The target was a YkuS family protein from a Bacillota bacterium, possibly a single domain of it. The binding site was a largely acidic surface of loops and neighbouring helices, approached by an antibody Fv.

Target sequence: MKGIIAVSDSLSDYRDMLEEEGYEVVSLEEGLDIADAVLISGMDRDHSGISAIDTEVPVLDVTGRRPDEVLRTLEERLELL

Starting Fv: VH: QVQLVQSGAEVKKPGSSVKVSCKASGYTFTGYAIHWVRQAPGQGLEWMGWINSSRGTTQYNEKFKGRVTITADKSTSTAYMELSSLRSEDTAVYYCARRTLDLRYWGQGTTVTVSS VL: DIQMTQSPSSLSASVGDRVTITCKASQNIGNAVAWYQQKPGKAPKSLISSASNLQSGVPSRFSGSGSGTDFTLTISSLQPEDFATYFCQQRSGNRWTFGQGTKVEIK

Structure prediction before any mutation:
Amino acid sequence: MKGIIAVSDSLSDYRDMLEEEGYEVVSLEEGLDIADAVLISGMDRDHSGISAIDTEVPVLDVTGRRPDEVLRTLEERLELL
Amino acid sequence: QVQLVQSGAEVKKPGSSVKVSCKASGYTFTGYAIHWVRQAPGQGLEWMGWINSSRGTTQYNEKFKGRVTITADKSTSTAYMELSSLRSEDTAVYYCARRTLDLRYWGQGTTVTVSS
Amino acid sequence: DIQMTQSPSSLSASVGDRVTITCKASQNIGNAVAWYQQKPGKAPKSLISSASNLQSGVPSRFSGSGSGTDFTLTISSLQPEDFATYFCQQRSGNRWTFGQGTKVEIK
Repeated sequence: MKGIIAVSDSLSDYRDMLEEEGYEVVSLEEGLDIADAVLISGMDRDHSGISAIDTEVPVLDVTGRRPDEVLRTLEERLELL
Repeated sequence: QVQLVQSGAEVKKPGSSVKVSCKASGYTFTGYAIHWVRQAPGQGLEWMGWINSSRGTTQYNEKFKGRVTITADKSTSTAYMELSSLRSEDTAVYYCARRTLDLRYWGQGTTVTVSS
Repeated sequence: DIQMTQSPSSLSASVGDRVTITCKASQNIGNAVAWYQQKPGKAPKSLISSASNLQSGVPSRFSGSGSGTDFTLTISSLQPEDFATYFCQQRSGNRWTFGQGTKVEIK
């Protein structure tokens, strides 16, 4: 397993892709404290009432981006390439 | 190449403060958190806290009860750890480390000796 | 905070031996465990993340296993450069803790 990625519930396409790529996927609500990175959308930030997630790991906003581009960015940030 | 270079050794009296610096290079400083870990002579590793170098937000080990302050200066790519009200048991090597999955990159360590 | 109890605290072994170091968490932490190697006078070196993910450049004789509360670092055939102190570390619940360390010495 390459790492643990927290993903908001609204990003189901990312969950399937990340699991296929060898990541463990956890919910943003329950798994933030063990995650190596976080994927969110602009909608999730607005609706959460939290303008920014307080975490020490990278938070990637996927709004308007293709899943393959997001995966590449994630793996660069985690230095897995 | 990622590097973390720490300030030099310090000798301090009980009750004083120490501020250790950690200058980062070889990566985008605001992209990764900096953690601080210390090790007393002959002892194990003790996590002190982290800073999100972009936002400036922190999390601390409760053991230090507000004696530790971790800061970052984005303009110099430098993190700082300040420990106040020093006691003899604070004698240790203090490390900074950058997190990627785990603590992959470490500074060389800064020896702080607290003696009366 | 989550306690990490590491055993043994020290061991003596010969080159070529299989070495097993265990770490027990005080509560279920899933896979949120890392392992580090430290040689005297040096900063720790990352070996394993997420219980079993071997870091780049770490020899394949190192492996990690376990999940939940019981974790193991295994060195399949001990080499001279492997005499060091090993630490497990948990990263669940926003507050990190290390095990006490296991010193691996030459027999």

All structures and binding outcomes were computational predictions, untested by experiment. Numbering ran sequentially along each chain. Antibody residues are marked heavy or light, and unmarked residues belong to the target.

The site included Met1 and Lys2, Asp33 to Asp36, Asp54 to Pro58, and Glu76 to Leu80. In the starting design, which served as the first lead, heavy Arg99 bridged Asp36 and Glu56, heavy Arg98 and Arg104 paired with Glu79, and heavy Leu101 lay against Leu78 and Leu80.

## Mutant 1: heavy 32, 55 and 105

The first mutant combined heavy p.Tyr32His, p.Arg55Pro and p.Tyr105Phe. Heavy Tyr32 had rested on Arg77 and hydrogen-bonded to its backbone, heavy Arg55 had grazed Ala52 and Ile53, and heavy Tyr105 had hydrogen-bonded to Glu79. The mutant was predicted to bind far more weakly. Both replacement rings still touched the target, but neither kept its hydrogen bond, and heavy Gly31 lost its bond to Arg77. These polar losses probably contributed, although the proline could not be excluded.

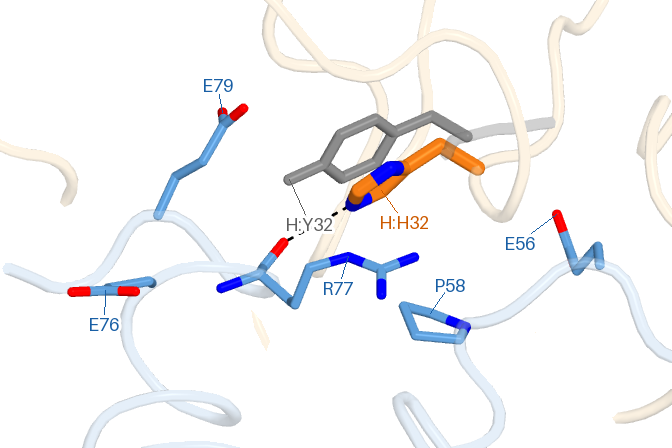
Heavy p.Tyr32His near Pro58 and Arg77, with the old side chain gray, the new one orange and target residues blue. Only one of the repeated predictions is pictured each time, with dashes for its possible hydrogen bonds; the text goes by what most predictions agree on, which may be fewer bonds.

## Mutant 2: heavy 55 and 57

Heavy p.Arg55Phe replaced the same loosely engaged arginine, while heavy p.Thr57Asn replaced a threonine hydrogen-bonded to Asp54. The pair was predicted to improve binding and became the current lead. Heavy Phe55 met Ile50, and heavy Asn57 bonded to both Asp54 and the Thr55 backbone. An amide can serve several polar partners at once, which may have suited this loop, but the two mutations were not separated.

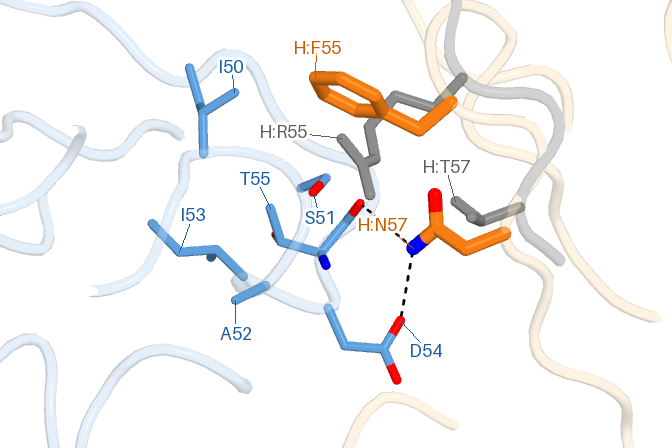
Heavy p.Thr57Asn and p.Arg55Phe beside target residues Ile50 to Thr55.

## Mutant 3: heavy 31, light 94 and 95

Heavy p.Gly31Asp altered a residue whose backbone bonded to Arg77. It came with light p.Asn94Gly and p.Arg95Thr, where the asparagine had skimmed Asp33 and Asp54 and the arginine had made no lasting contact. Predicted to bind more tightly, this mutant became the current lead. Heavy Asp31 kept the backbone bond and added contact with Arg77, light Gly94 bonded to Asp33 through its backbone, and heavy Arg104 gained a bond to the Glu79 backbone. Light Thr95 stayed unengaged. Glycine's flexibility plausibly helped the loop approach Asp33, though no mutation could be credited alone.

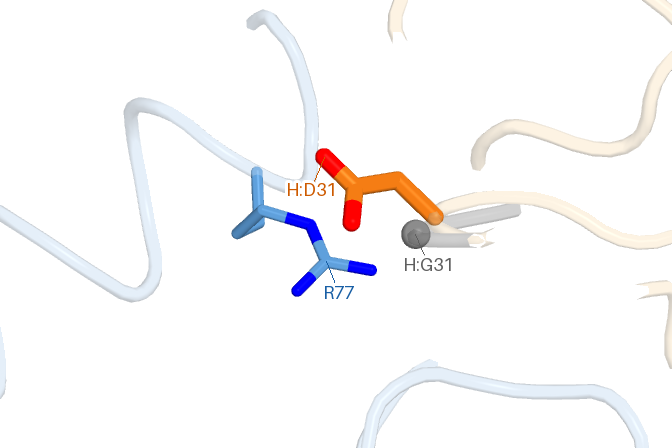
Heavy p.Gly31Asp next to Arg77.

## Mutant 4: heavy 100, light 92 and 93

This mutant carried heavy p.Thr100Lys with light p.Ser92Lys and p.Gly93His. The threonine had lain against Leu78 and Glu79, the serine had brushed Asp33 and Ile34, and the glycine backbone had bonded to Asp33. The combination was expected to hurt binding severely. Light His93 gained bonds to Asp33 and Asp54, but heavy Lys100 lost Leu78, heavy Leu101 lost Leu80, and heavy Arg104 released Glu79. The gains apparently could not offset loosening the heavy chain's hold.

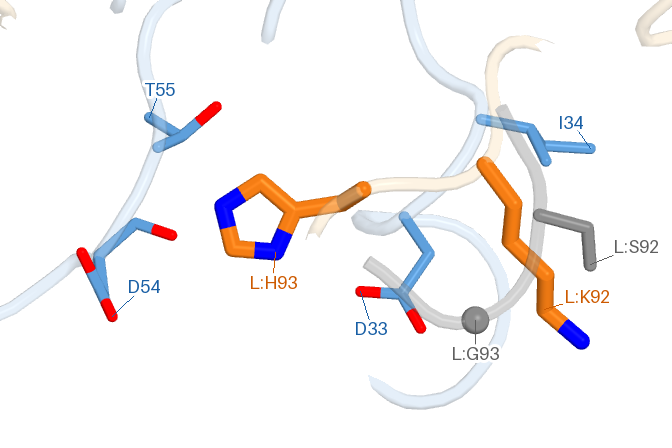
Light p.Gly93His and p.Ser92Lys near Asp33, Ile34 and Asp54, with the old binder laid onto the new pose.

## Mutant 5: heavy 33 and light 32

Heavy p.Ala33Ser and light p.Ala32Leu enlarged alanines that touched Glu56 and Ile34, respectively. Predicted binding was essentially unchanged, and the current lead was retained. The serine hydrogen-bonded to Glu56 and the leucine also reached Ile4, while heavy Arg99 lost its bond to the Ala35 backbone and light Asn31 its bond to Glu24. Gains and losses may have cancelled.

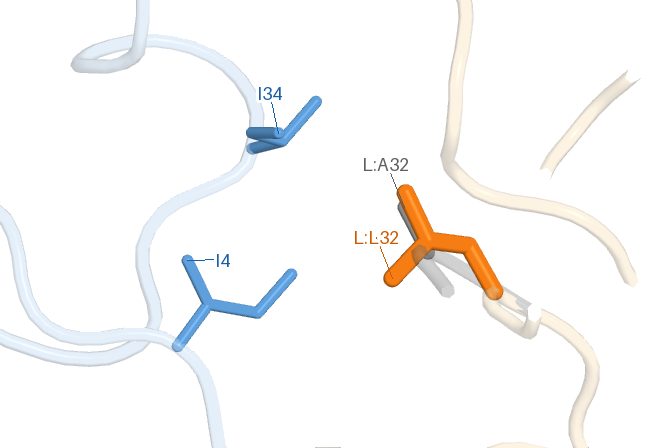
Light p.Ala32Leu beside Ile4 and Ile34.

## Mutant 6: heavy 55, light 31 and 32

Heavy p.Phe55Arg reverted a residue that no longer held a stable contact in the current lead. It accompanied light p.Asn31Lys, replacing an asparagine that touched Met1 and bonded to Glu24, and light p.Ala32Leu, beside Ile34. No clear change in binding was predicted, so none was kept. The arginine bonded to the Ile53 backbone and the leucine again reached Ile4, but the lysine lost Glu24. Phenylalanine thus appeared dispensable at heavy 55, at least in this combination.

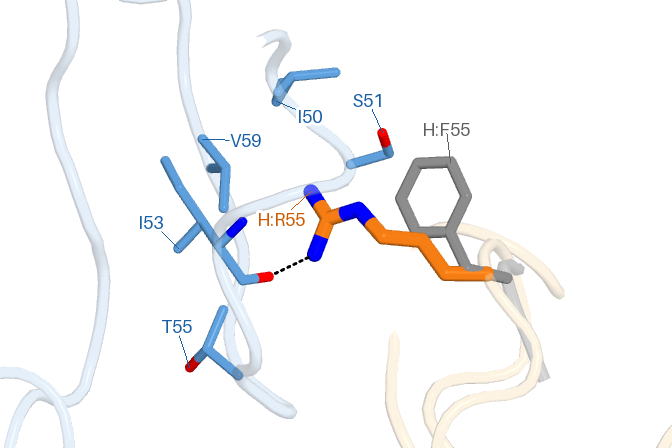
Heavy p.Phe55Arg near Ile50, Ser51 and Ile53.

## Mutant 7: heavy 33 and light 96

Heavy p.Ala33Ser returned alongside light p.Trp96Arg. The alanine had rested on Glu56, which the tryptophan only grazed. Together they were predicted to diminish binding, and were discarded. The serine hydrogen-bonded to Glu56 and the arginine formed a salt bridge with it, while heavy Tyr105 lost its bond to Glu79. Since the serine had been tolerated in mutant 5, suspicion fell on losing the tryptophan, which in antibodies often supports the junction between the chains.

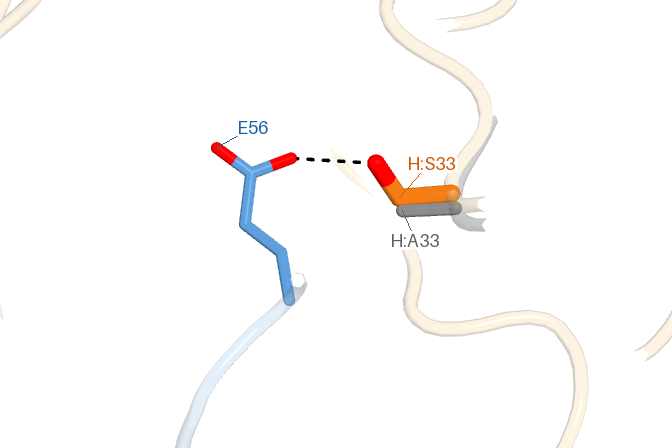
Heavy p.Ala33Ser next to Glu56.

## Mutant 8: heavy 33 and light 50

Heavy p.Ala33Arg placed a long, charged side chain where alanine had met Glu56, and light p.Ser50Met replaced a serine loosely bordering Met1 to Ile4 and Asp36. Binding was predicted to be greatly impaired. No reliable arrangement of the complex emerged, leaving no contacts to interpret. Crowding around Glu56 was one possible cause, but the methionine might also have contributed.

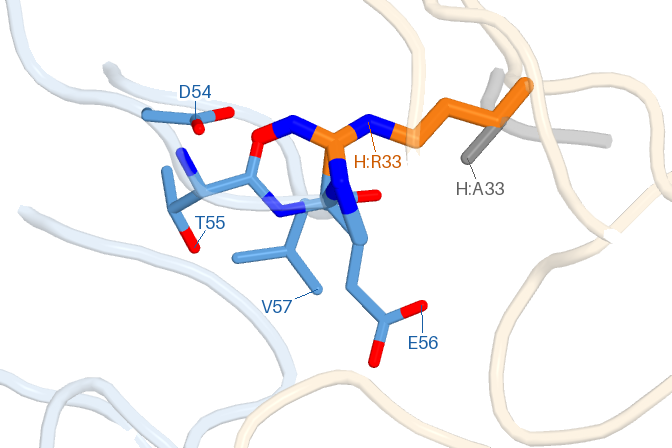
Heavy p.Ala33Arg with target residues Asp54 to Val57.

## Mutant 9: light 93 and 96

Light p.Gly93Gln and p.Trp96Gly changed the glycine bonded to Asp33 and the tryptophan at the edge of Glu56. This mutant was predicted to bind much more weakly. The glutamine kept a backbone bond to Asp33, but heavy Arg99, Thr100 and Tyr105 lost contacts with Ala35, Leu78 and Glu79, respectively. Such distant losses suggested that the pair disturbed the support of the heavy-chain loop.

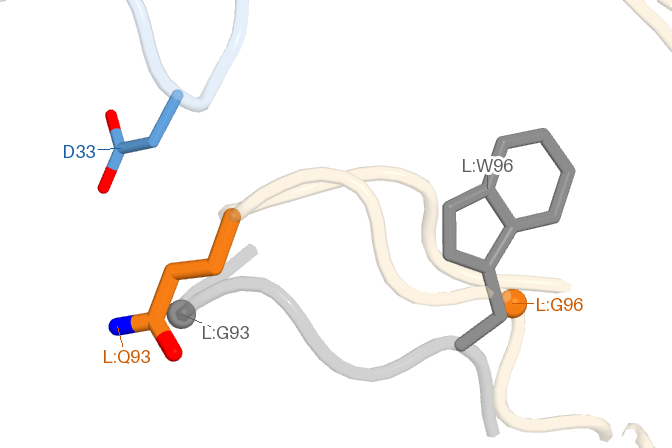
Light p.Gly93Gln and p.Trp96Gly with Asp33, the old binder laid onto the new pose.

## Mutant 10: heavy 52 and light 96

Heavy p.Asn52Phe replaced an asparagine bonded to the Thr55 backbone, and light p.Trp96Arg again replaced the tryptophan near Glu56. A large loss of binding was predicted. The phenylalanine lay against Glu56 and Val57 but could not hydrogen-bond, while the arginine again paired with Glu56. The steeper decline than in mutant 7 hinted that the backbone bond mattered.

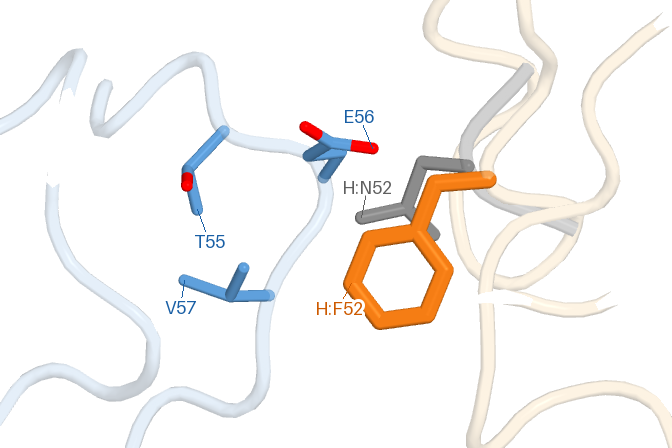
Heavy p.Asn52Phe beside Thr55, Glu56 and Val57.

## Mutant 11: heavy 33 and light 91

Heavy p.Ala33His, at the alanine facing Glu56, was combined with light p.Arg91Leu. That arginine had formed a salt bridge with Asp36 and a bond to the Ile34 backbone. The pair was expected to hurt binding badly, and the complex could not be modelled with confidence. Leucine could supply neither polar interaction and histidine may have crowded Glu56, but both explanations remained conjectural.

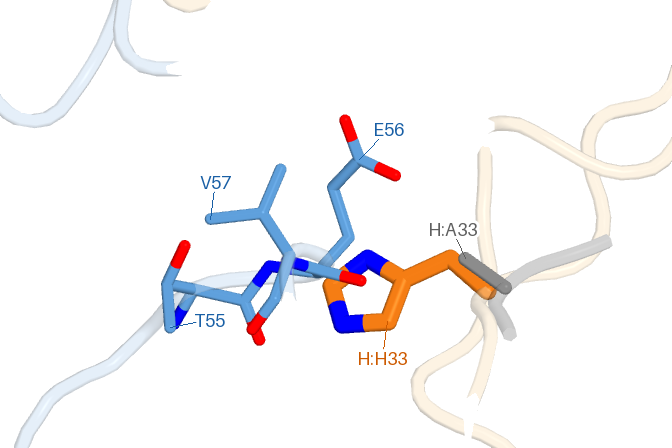
Heavy p.Ala33His near Thr55, Glu56 and Val57, with the mutant laid onto the current lead's pose.

## Mutant 12: heavy 57 and light 96

Heavy p.Asn57His altered the residue bonded to Asp54 and Thr55, and light p.Trp96Pro the tryptophan bordering Glu56. The mutations were predicted to impair binding. The histidine touched Asp54 without either hydrogen bond, the proline made no lasting contact, and light Asn31 and Ala32 lost Glu24 and Ile34. Either the missing amide or the missing tryptophan could have been responsible.

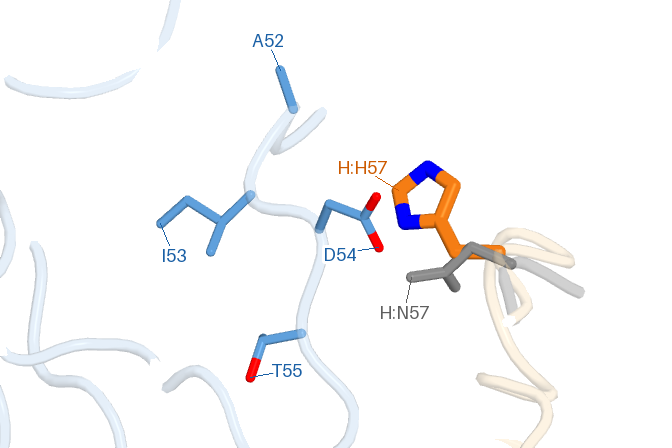
Heavy p.Asn57His beside Asp54 and Thr55.

## Mutant 13: heavy 32 and light 93

Heavy p.Tyr32Pro and light p.Gly93Arg replaced residues bonded to Arg77 and Asp33, respectively. They were predicted to diminish binding sharply. Both the proline and neighbouring heavy Asp31 were detached from Arg77. The new arginine touched Asp33 without forming a salt bridge, and light Arg91 lost its bond to Ile34. As in mutant 1, a weakened hold on Arg77 was a likely contributor.

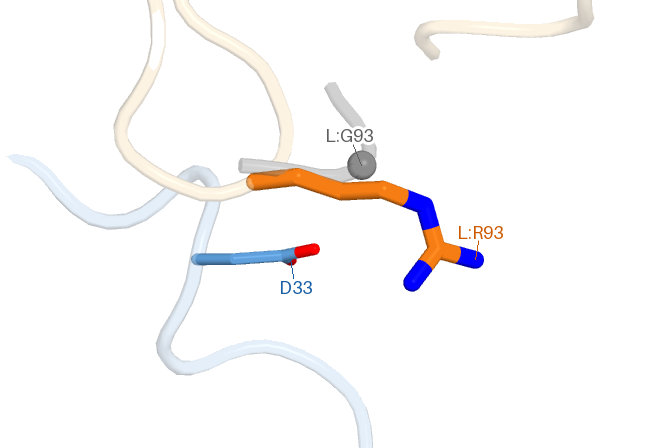
Light p.Gly93Arg next to Asp33.

## Mutant 14: light 50 and 92

Light p.Ser50Asp and p.Ser92Leu replaced two marginally engaged serines, the first near Met1 and Asp36, the second near Asp33 and Ile34. Binding was predicted to stay about level, and the current lead stood. The leucine met Ile34, and the aspartate met Met1 and Ile4 but came close to Asp36. Repulsion between the two acids may have offset the added contact.

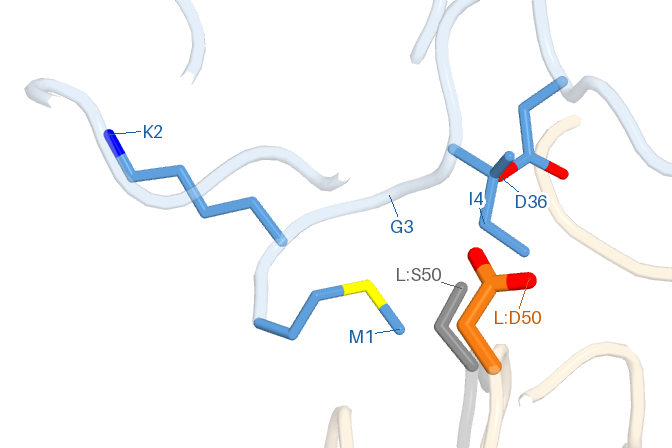
Light p.Ser50Asp near Met1, Ile4 and Asp36.

## Mutant 15: light 30, 31 and 32

Light p.Gly30Asn, p.Asn31Lys and p.Ala32Leu changed an unengaged glycine, the asparagine contacting Met1 and Glu24, and the alanine on Ile34. The predicted effect on binding was neutral, and the mutations were dropped. Light Asn30 took over the Glu24 bond, the leucine reached Ile4, and light Gly93 lost its bond to Asp33. This edge seemed able to exchange contacts without net benefit.

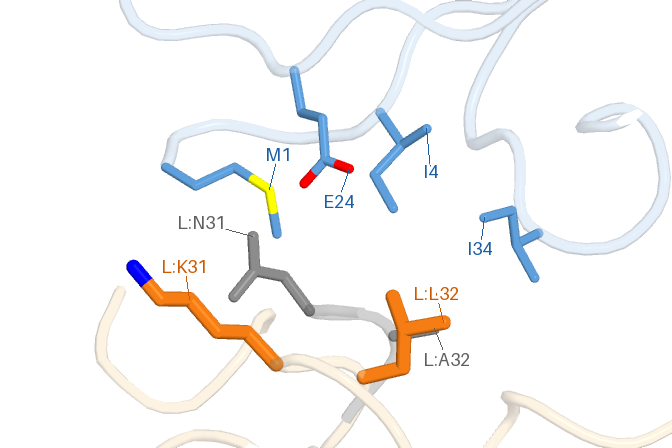
Light p.Ala32Leu and p.Asn31Lys with Met1, Ile4, Glu24 and Ile34.

## Mutant 16: heavy 105 and light 91

Heavy p.Tyr105Phe removed the hydroxyl bonded to Glu79, and light p.Arg91Pro removed the arginine holding Ile34 and Asp36. The mutant was predicted to bind far more weakly. The phenylalanine only grazed Glu79, the proline made no stable contact, and heavy Asn57 and Arg99 lost bonds to the target backbone. Stripping partners from two acidic residues probably explained the decline.

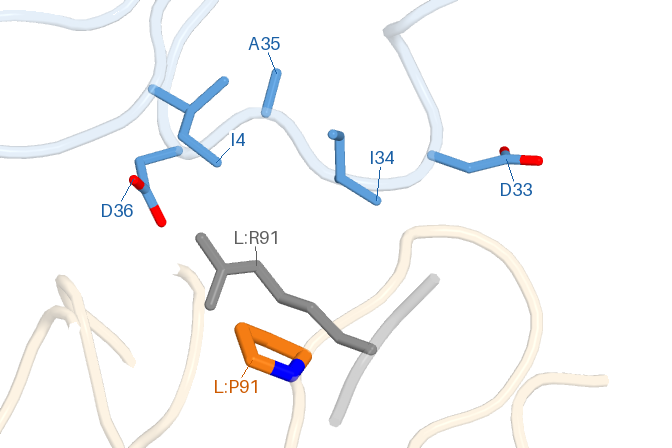
Light p.Arg91Pro near Ile34, Ala35 and Asp36.

## The final design

The best design was mutant 3, carrying heavy p.Gly31Asp, p.Arg55Phe and p.Thr57Asn with light p.Asn94Gly and p.Arg95Thr. Its interface was modelled confidently, and it was predicted to bind far more tightly than the starting Fv.

Final Fv: VH: QVQLVQSGAEVKKPGSSVKVSCKASGYTFTDYAIHWVRQAPGQGLEWMGWINSSFGNTQYNEKFKGRVTITADKSTSTAYMELSSLRSEDTAVYYCARRTLDLRYWGQGTTVTVSS VL: DIQMTQSPSSLSASVGDRVTITCKASQNIGNAVAWYQQKPGKAPKSLISSASNLQSGVPSRFSGSGSGTDFTLTISSLQPEDFATYFCQQRSGGTWTFGQGTKVEIK

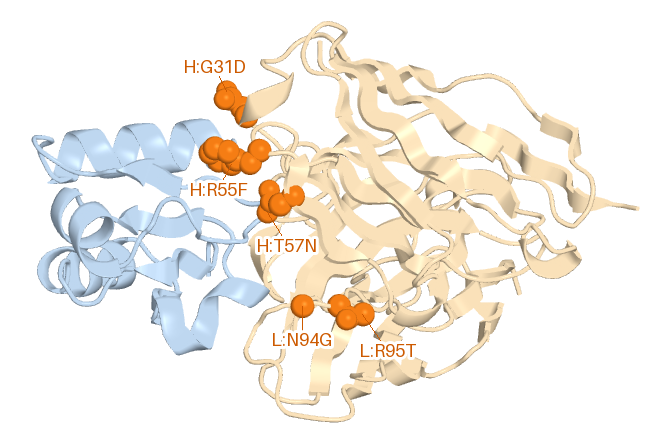
The final complex, with the target pale blue, the binder pale orange and side chains differing from the start as orange spheres.

## What the target wanted

Because mutations always came in groups, preferences at single positions remained inferences. The predictions favored arginines at heavy 98, 99 and 104 and light 91, pairing with Glu79, Glu56 and Asp36. Around them they favored hydrogen-bonding side chains: histidine at heavy 35, asparagines at heavy 52 and 57, and tyrosines at heavy 32 and 105. Heavy Asp31 adjoined Arg77, while heavy Thr100 and Leu101 covered the leucine patch.

They also favored a small residue at heavy 33, glycines at light 93 and 94, and tryptophan at light 96, despite its scant target contact. Heavy 55 and light 30 to 32 appeared tolerant. The changes to avoid were bulk at heavy 33 or light 93, replacement of light Trp96, and loss of the established polar contacts. Extra positive charge, even on this acidic surface, brought no predicted gain in the combinations tried.